# Reviewing nanobody designs against a VRR-NUC domain-containing protein

Target, a bacterial VRR-NUC domain-containing protein: MPKKKKPLIPLLPEVMDFRLANDERLEKKIQSDIMKYLKSVPYSSFAKIAQGPWSKDGVSDIVGCFYGRSVVMEVKRKTTEPTALQATYLNDNVKARGFSAVVRSVPDAKEVIRRIWFQIRNEI

Starting nanobody, 113 residues: QVQLVESGGGLVQPGRSLRLSCAASGYTLSDAATAWYRQAPGKQRELVASISEFGLTAYADSVKGRFTISRDNGKNTVYLQMNSLKPEDTAVYYCNVQAGNYWGQGTQVTVSS

Computed backbone of the complex, before any changes:
């Protein structure tokens, strides 16, 4: 019997988790198209995080800011969930008053930006 | 086929107002970000204002507080309200749909004593 060593950590309610479209492509293709969208978002700066031997475990695939607010996005396929380390990172960012999301398509990333904008637009 | 038609340009005195319109056909403007660009003689084209599909607006620093971008989804039209016009606002103004990189032909705005 396979041994499961790392149970899923539940996402805090403040973490946005969307499945607004049925994108069945490879995760890398989804991520690339999300980055293209995010590069068009004004008042933002986003970077794709390359995973290597010096990378911090669980850091989200996409990290940046929007109107000075921390925004992190974990890219997943429709049927997958964040790992325990990824969920911890997403949760910690919202505890620090940042915005965190799980996104599986470009429509999901657009919804993240839309919700942040509607939350912050009255603070300006 | 996608067409963007700008209108509302003209010659005005400093301090006056103009409203530019960008009417689209063959594309629904609420599906993507729409922007106004301008190009003065001898200068590079610069972003003036943008509006996202959900209404997020952004402005160049030189026009903040004077210009307002808006969209009327029922008319499939994006507007640029230009108040307190200055001679340095003189340019050809272009409408752009970012997703497909569609451009209008432009409308001339001249601000001169």
């Amino acid at each position: 019997m396979p041994k499961k060593k790392k149970p899923l950590i539940p996402l805090l309610p403040e973490v946005m988790d969307f499945r607004l479209a049925n994108d069945e492509r490879l995760e890398k293709k989804i991520q690339s198209d999300i980055m293209k969208y995010l590069k068009s978002v004004p008042y933002s700066s986003f970077a794709k995080i390359a995973q290597g031997p010096w990378s911090k475990d669980g850091v989200s695939d996409i990290v940046g800011c929007f109107y000075g607010r921390s925004v992190v996005m974990e890219v997943k396929r429709k049927t997958t969930e964040p790992t325990a380390l990824q969920a911890t990172y997403l949760n910690d960012n919202v505890k620090a008053r940042g915005f965190s999301a799980v996104v599986r398509s470009v429509p999901d990333a657009k919804e993240v930006i839309r919700r942040i904008w509607f939350q912050i637009r009255n603070e300006i | 086929q996608v067409q963007l038609v700008e209108s509302g340009g003209g010659l005005v005195q400093p301090g006056r107002s103009l409203r530019l319109s960008c009417a689209a056909s063959g594309y629904t403007l609420s599906d993507a970000a729409t922007a106004w660009y301008r190009q003065a003689p001898g200068k590079q084209r610069e972003l003036v204002a943008s509006i996202s599909e959900f209404g997020l607006t952004a402005y160049a620093d030189s026009v903040k507080g004077r210009f307002t971008i808006s969209r009327d989804n029922g008319k499939n039209t994006v507007y640029l309200q230009m108040n307190s016009l200055k001679p340095e606002d003189t340019a050809v103004y272009y409408c752009n749909v970012q997703a497909g990189n569609y451009w209008g032909q432009g409308t001339q705005v001249t601000v001169s004593s």

The target site includes the helical residues K36, Y37, S40, K110, I113, R114, W117 and F118, the strand residue F66, and the loop residues V41, P42, Y43 and Y67. Nanobody positions are numbered sequentially along the chain, without an antibody numbering scheme.

All structures and outcomes here are computed predictions, untested by experiment. Each design is made from the best sequence so far, called the template, and compared with it. The first template is the starting nanobody, which has no reliably modelled position on the target.

## Design 1: A33P and Q98P

The mutant with A33P in CDR1 and Q98P in CDR3 is predicted to bind less avidly than the template. Both prolines restrict the loop backbone, but neither sequence docks convincingly, so contacts cannot explain the decline. The template stays.

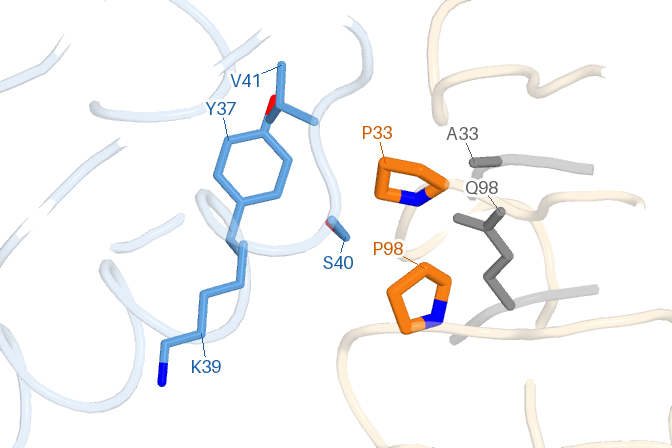
A33P and Q98P near target Y37, K39, S40 and V41, with old side chains in gray, new ones in orange and target residues in blue. In every panel, a dashed line is a polar contact in that particular model; the description keeps to bonds found in a majority of the models.

## Design 2: L56P

Judged against the template, the hold of the CDR2 variant L56P is predicted to be looser. Proline shortens a hydrophobic side chain and constrains the backbone. Without a dependable pose before or after, the cause remains open, and L56 is kept.

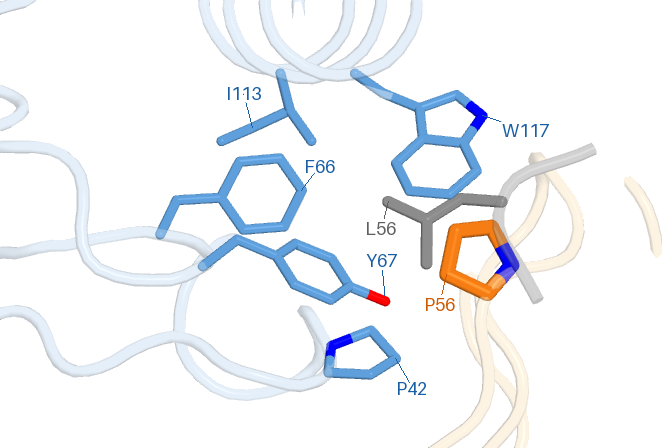
L56P with target P42, F66, Y67, I113 and W117.

## Design 3: A33P

The sequence containing A33P alone is expected to bind more loosely. This proline is therefore unfavorable in the starting sequence even without Q98P. The placement is still too uncertain to say why, and the mutation is dropped.

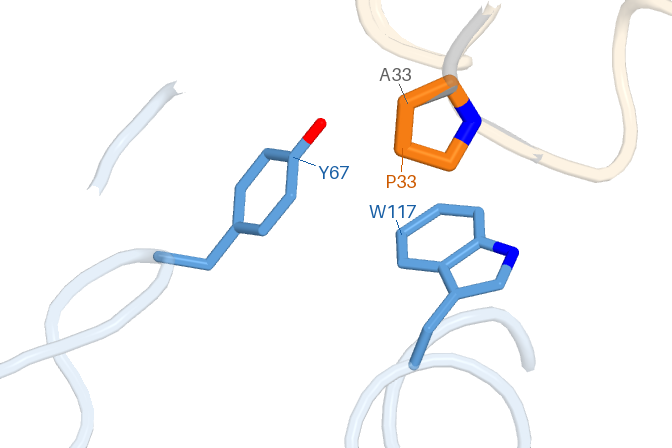
A33P near target Y67 and W117, with the old binder superimposed on the new pose.

## Design 4: F54G and A58F

The F54G and A58F mutant should bind less avidly in the model. It removes an aromatic ring from one CDR2 position and adds one at another. No credible complex emerges, the two effects cannot be separated, and neither mutation is kept.

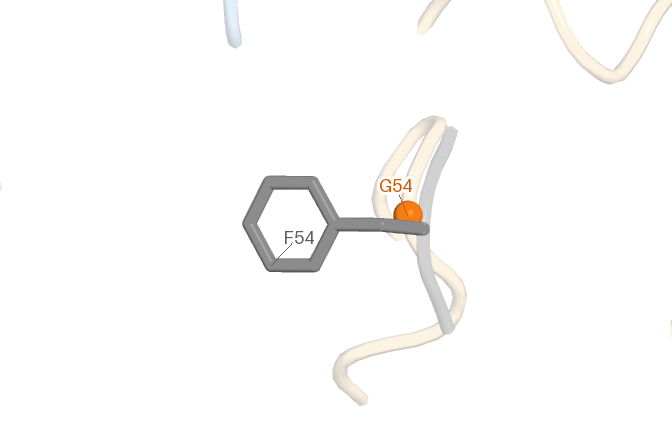
F54G with the old binder superimposed on the new pose and no target residue close enough to draw.

## Design 5: A32S, E53D and Q98P

Against the template, the variant with A32S, E53D and Q98P has a firmer predicted hold. A well-defined pose appears where there was none. In CDR1, S32 grazes target Y37 and S40. In CDR2, D53 hydrogen-bonds to target Y37 and packs against it, while P98 in CDR3 rests on target S40.

Aspartate keeps glutamate's charge on a shorter, less flexible side chain, which may suit the tyrosine hydroxyl. No mutation can take sole credit, however. All three enter the new template.

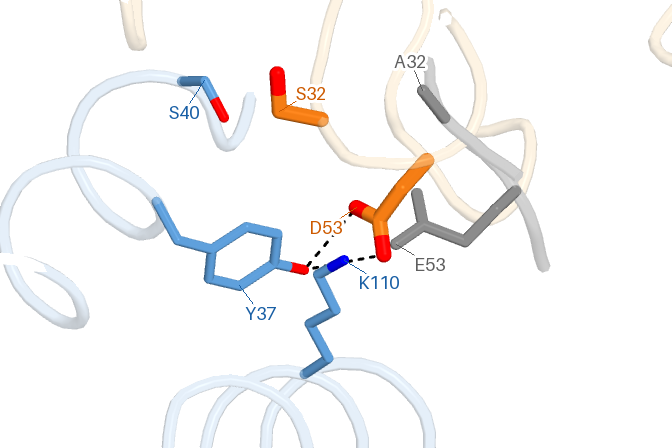
E53D and A32S with target Y37, S40 and K110.

## Design 6: S50V and P98L

The sequence containing S50V and P98L is predicted to bind much more loosely. In the template, S50 of CDR2 just reaches target P42, and P98 lies against target S40. The variant has no reliable pose. Added bulk at either position, or loss of the proline's rigidity, could be responsible. Both mutations are discarded.

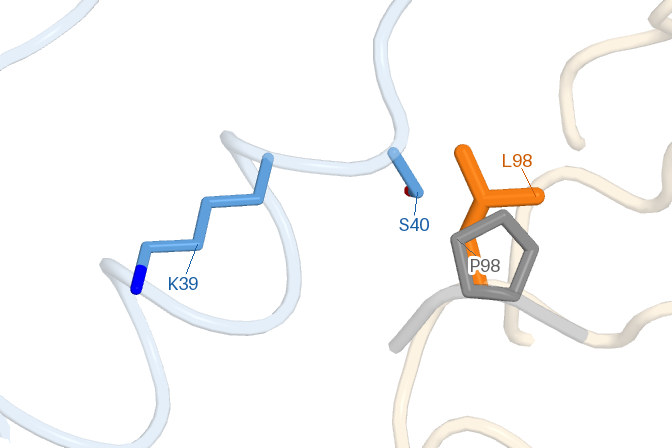
P98L near target K39 and S40, with the variant superimposed on the template's pose.

## Design 7: A33P

On the current template, the A33P mutant is expected to bind far less avidly. Binder A33 packs against target S40, and with proline the nanobody no longer docks convincingly. The ring may be hard to accommodate in this version of the interface, though the contacts do not show why. A33 stays.

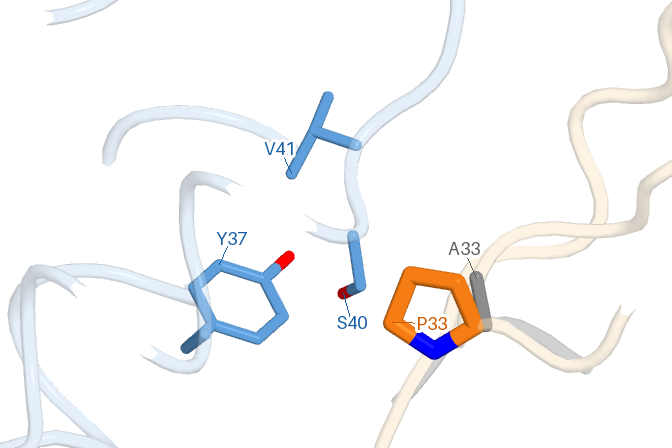
A33P near target Y37, S40 and V41, with the variant superimposed on the template's pose.

## Design 8: S52A

Compared with the template, the modelled hold of the S52A variant is firmer. This CDR2 position packs against target P42 both before and after, and nearby binder F54 gains contact with target V41. Removing the hydroxyl probably gives a better match to the nonpolar proline ring and lets the loop settle. S52A is carried forward.

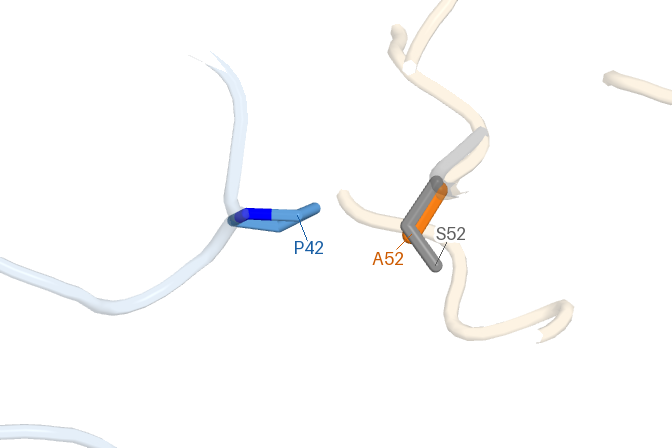
S52A beside target P42.

## Design 9: Y59R

The sequence containing Y59R is predicted to bind more loosely. Binder Y59, in CDR2, has no consistent contact with the target. Arginine brushes target Y43, but binder L56 loses its packing against that same residue. A marginal contact seems a poor exchange for a hydrophobic one, and the template keeps Y59.

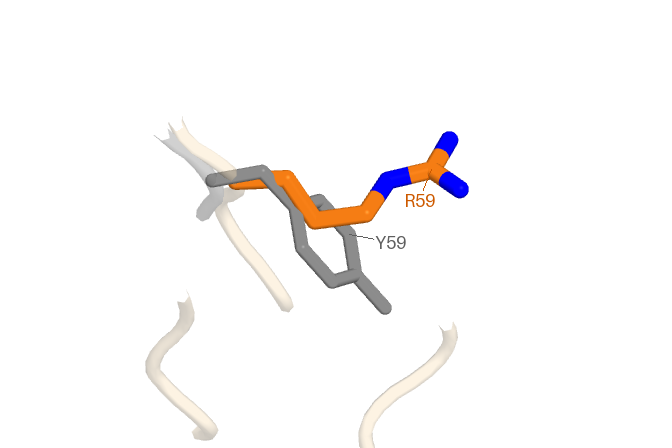
Y59R, with no target residue close enough to draw.

## Design 10: L56N

The L56N mutant should bind far less avidly, according to the model. Binder L56 sits among the aromatic rings of target Y43, F66, Y67 and W117, and with asparagine no trustworthy pose remains. The two side chains are similar in size, which suggests that a polar amide is unsuited to this hydrophobic patch. L56 stays.

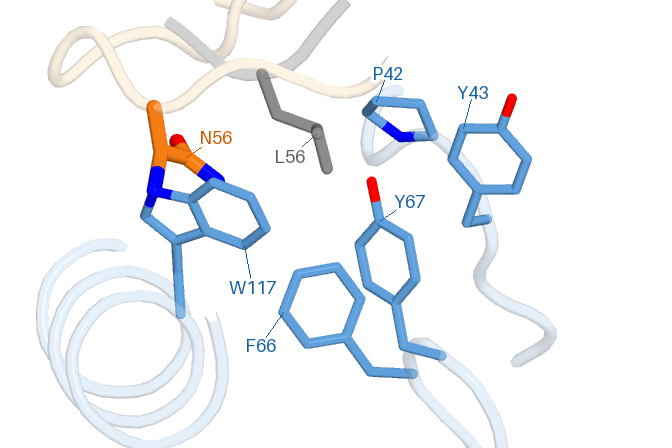
L56N with target P42, Y43, F66, Y67 and W117.

## Design 11: F54D and A99Q

Judged against the template, the F54D and A99Q variant has a much looser predicted hold. Binder F54 packs against target V41, F66, I113, R114 and W117, whereas A99 in CDR3 only skims target K36 and S40. The variant loses its defined placement. Putting a charge on a largely nonpolar surface is a plausible cause, despite the nearby arginine, but A99Q may contribute. Neither is kept.

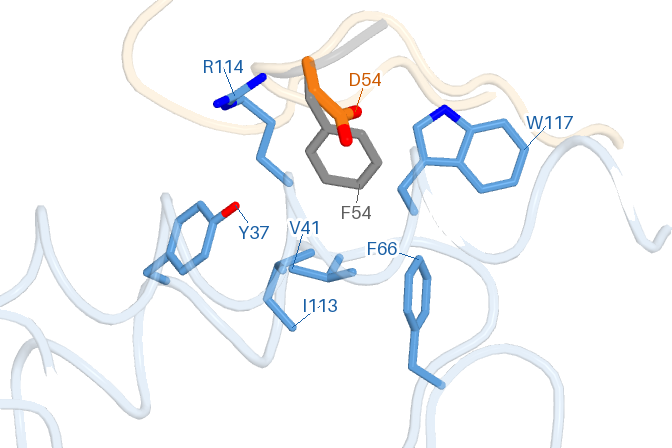
F54D near target Y37, V41, F66, I113, R114 and W117, with the variant superimposed on the template's pose.

## Design 12: F54V

The sequence containing F54V alone is expected to bind much more loosely. It too lacks a dependable pose, so hydrophobicity by itself appears insufficient here. Valine is short and branched, and probably cannot span the surface from target V41 to W117 as the flat phenyl ring does. F54 stays.

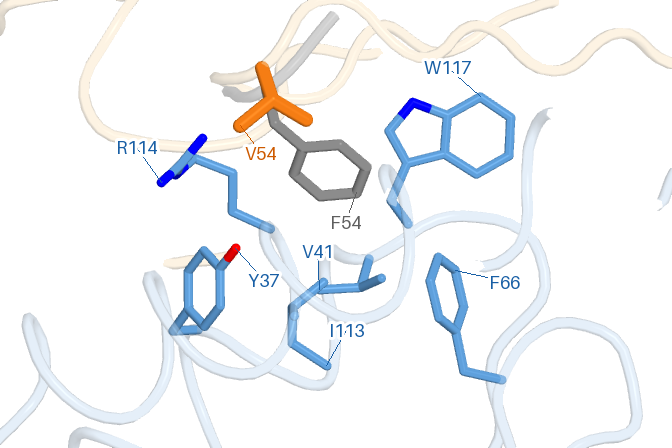
F54V near target Y37, V41, F66, I113, R114 and W117, with the variant superimposed on the template's pose.

## Design 13: L56G

The L56G mutant is predicted to bind far less avidly. Glycine removes the side chain that meets target Y43, F66, Y67 and W117, frees the backbone, and leaves the docking uncertain. Taken with L56N, this suggests that the patch needs to be filled with nonpolar bulk. The template is unchanged.

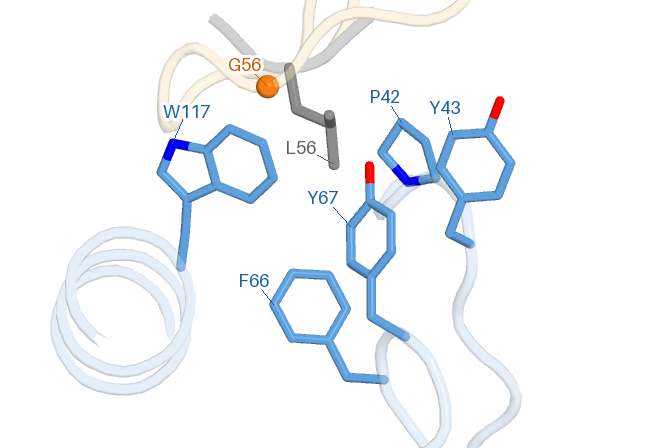
L56G with target P42, Y43, F66, Y67 and W117.

## Design 14: L29F and S32A

Against the template, the modelled hold of the L29F and S32A variant is much looser. In CDR1, L29 makes no lasting target contact and S32 only lightly touches target Y37 and S40, yet the variant has no credible pose. Such sparse contacts do not explain the loss; a change in loop shape from either mutation might. Both are dropped.

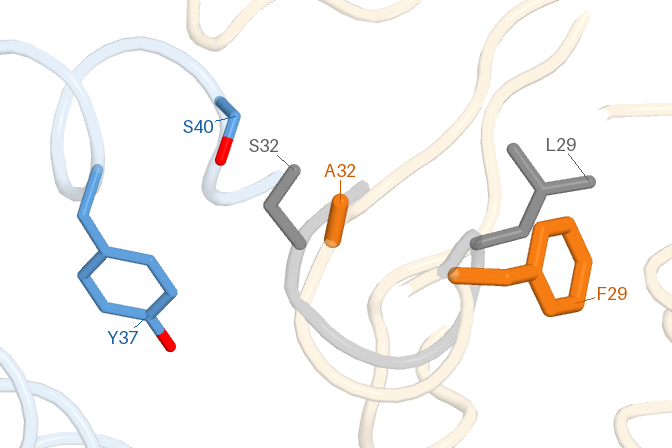
S32A and L29F near target Y37 and S40, with the variant superimposed on the template's pose.

## Design 15: F54Y, L56F and Y59W

The sequence containing F54Y, L56F and Y59W is predicted to bind much more loosely. All three CDR2 side chains grow, and the pose becomes unreliable. Binder F54 and L56 already share target F66 and W117, so an extra hydroxyl and a new ring may crowd them. Tryptophan at the noncontacting position 59 could also disturb the loop. None is retained.

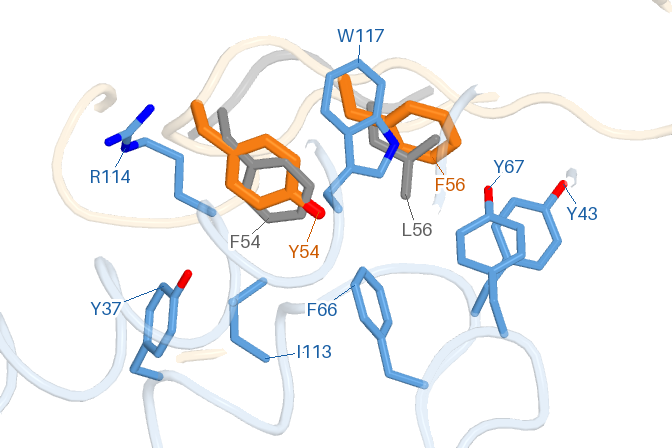
F54Y and L56F with target Y37, Y43, F66, Y67, I113, R114 and W117.

## Design 16: A33P and G100E

The A33P and G100E mutant is expected to bind far more avidly. Where A33 packs only against target S40, P33 also reaches target Y37. Position 100, in CDR3, has no steady contact as either glycine or glutamate.

The proline ring plausibly adds packing against the tyrosine, but A33P is unfavorable in designs 3 and 7. This sequence differs from design 7 by S52A and G100E, either of which may help accommodate it. Glutamate could also act on its own, through loop shape or attraction to the site's basic residues. The gain belongs to the pair, and both enter the template.

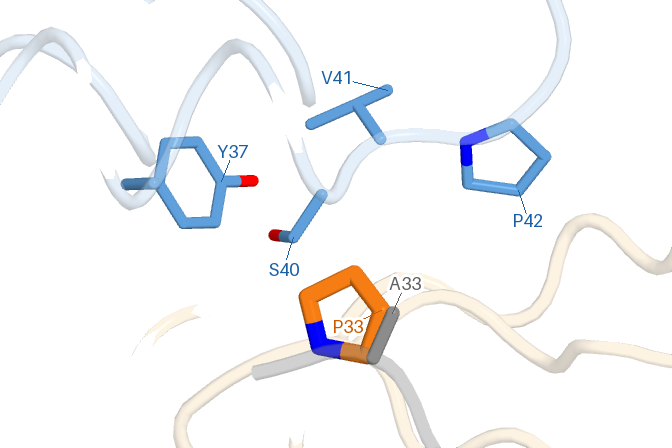
A33P with target Y37, S40, V41 and P42.

## Design 17: P33H

Judged against the template, the P33H variant's predicted hold is much looser. Proline's packing on target Y37 and S40 gives way to an uncertain pose. Histidine is larger and more polar and does not constrain the backbone in the same way, so this spot probably needs a compact residue. P33 stays.

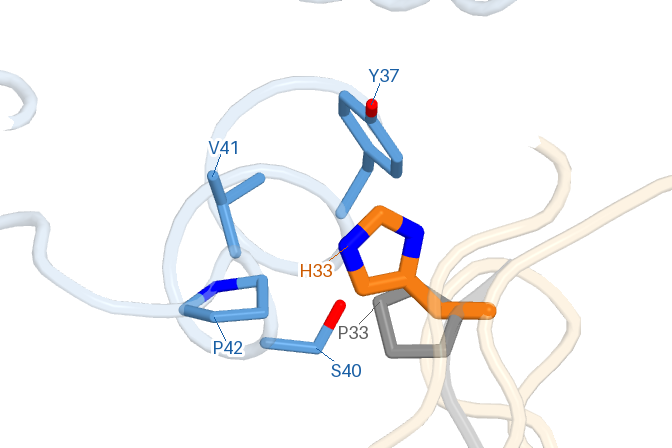
P33H with target Y37, S40, V41 and P42.

## Design 18: S50I

The sequence containing S50I is modelled to bind more loosely. Isoleucine packs against target P42, which serine only grazes, so the added contact does not explain the result. A bulky, branched residue may strain its surroundings, which would also fit design 6 with its S50V. S50 is retained.

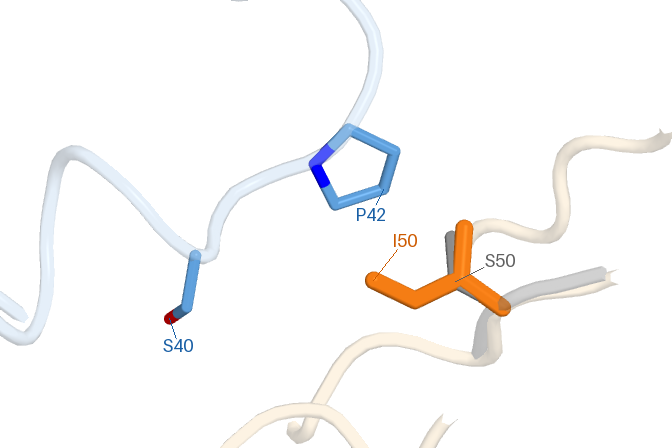
S50I with target S40 and P42.

## Design 19: L56D and A99I

The L56D and A99I mutant is predicted to bind far less avidly. In the template, L56 nestles against target Y43, F66, Y67 and W117, while A99 skims target K36, Y37 and S40. The variant has no convincing placement. A carboxylate in the aromatic patch is a likely liability, in line with L56N, although the bulkier I99 may contribute. Neither is kept.

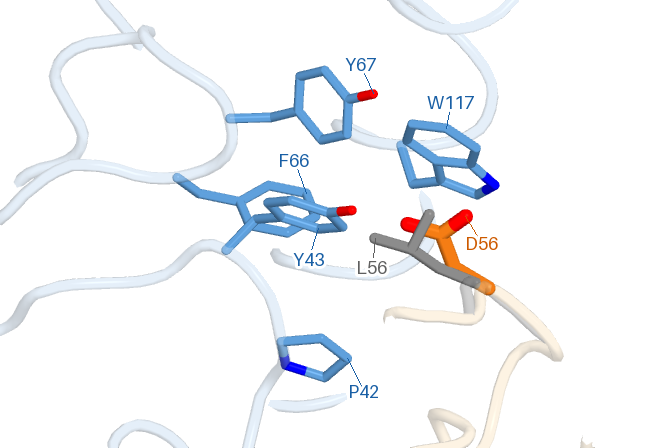
L56D near target P42, Y43, F66, Y67 and W117, with the variant superimposed on the template's pose.

## The final design and what the target wants

The best sequence is design 16: QVQLVESGGGLVQPGRSLRLSCAASGYTLSDSPTAWYRQAPGKQRELVASIADFGLTAYADSVKGRFTISRDNGKNTVYLQMNSLKPEDTAVYYCNVPAENYWGQGTQVTVSS

It carries A32S, A33P, S52A, E53D, Q98P and G100E. It is predicted to bind far better than the starting nanobody, and its interface is modelled with confidence.

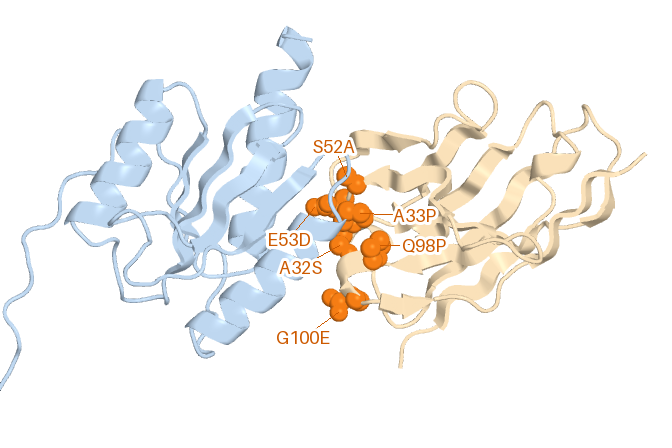
The final complex, with the target in pale blue, the binder in pale orange and side chains that differ from the start as orange spheres.

The predictions favor a hydrophobic core supplied by CDR2. Binder position 54 suits phenylalanine, lying across target V41, F66, I113, R114 and W117. Position 56 suits leucine, set among target Y43, F66, Y67 and W117. Beside them, small nonpolar A52 meets target P42, and A58 packs against target Y43.

Around target Y37 and S40, the favored binder residues are compact. D53 hydrogen-bonds to Y37, S32 packs against it, P33 touches both, and P98 rests on S40. The backbone of binder D31 adds a hydrogen bond to target K110. P33 is best kept together with A52 and E100, since it is favorable only in their company among these designs.

The predictions argue against shrinking F54 or L56, making either polar, or enlarging positions 54, 56 and 59 together. They also disfavor histidine at 33, branched bulk at 50 and arginine at 59. Larger residues at 99 are tested only alongside disruptive changes to the core, so their own effect remains unknown.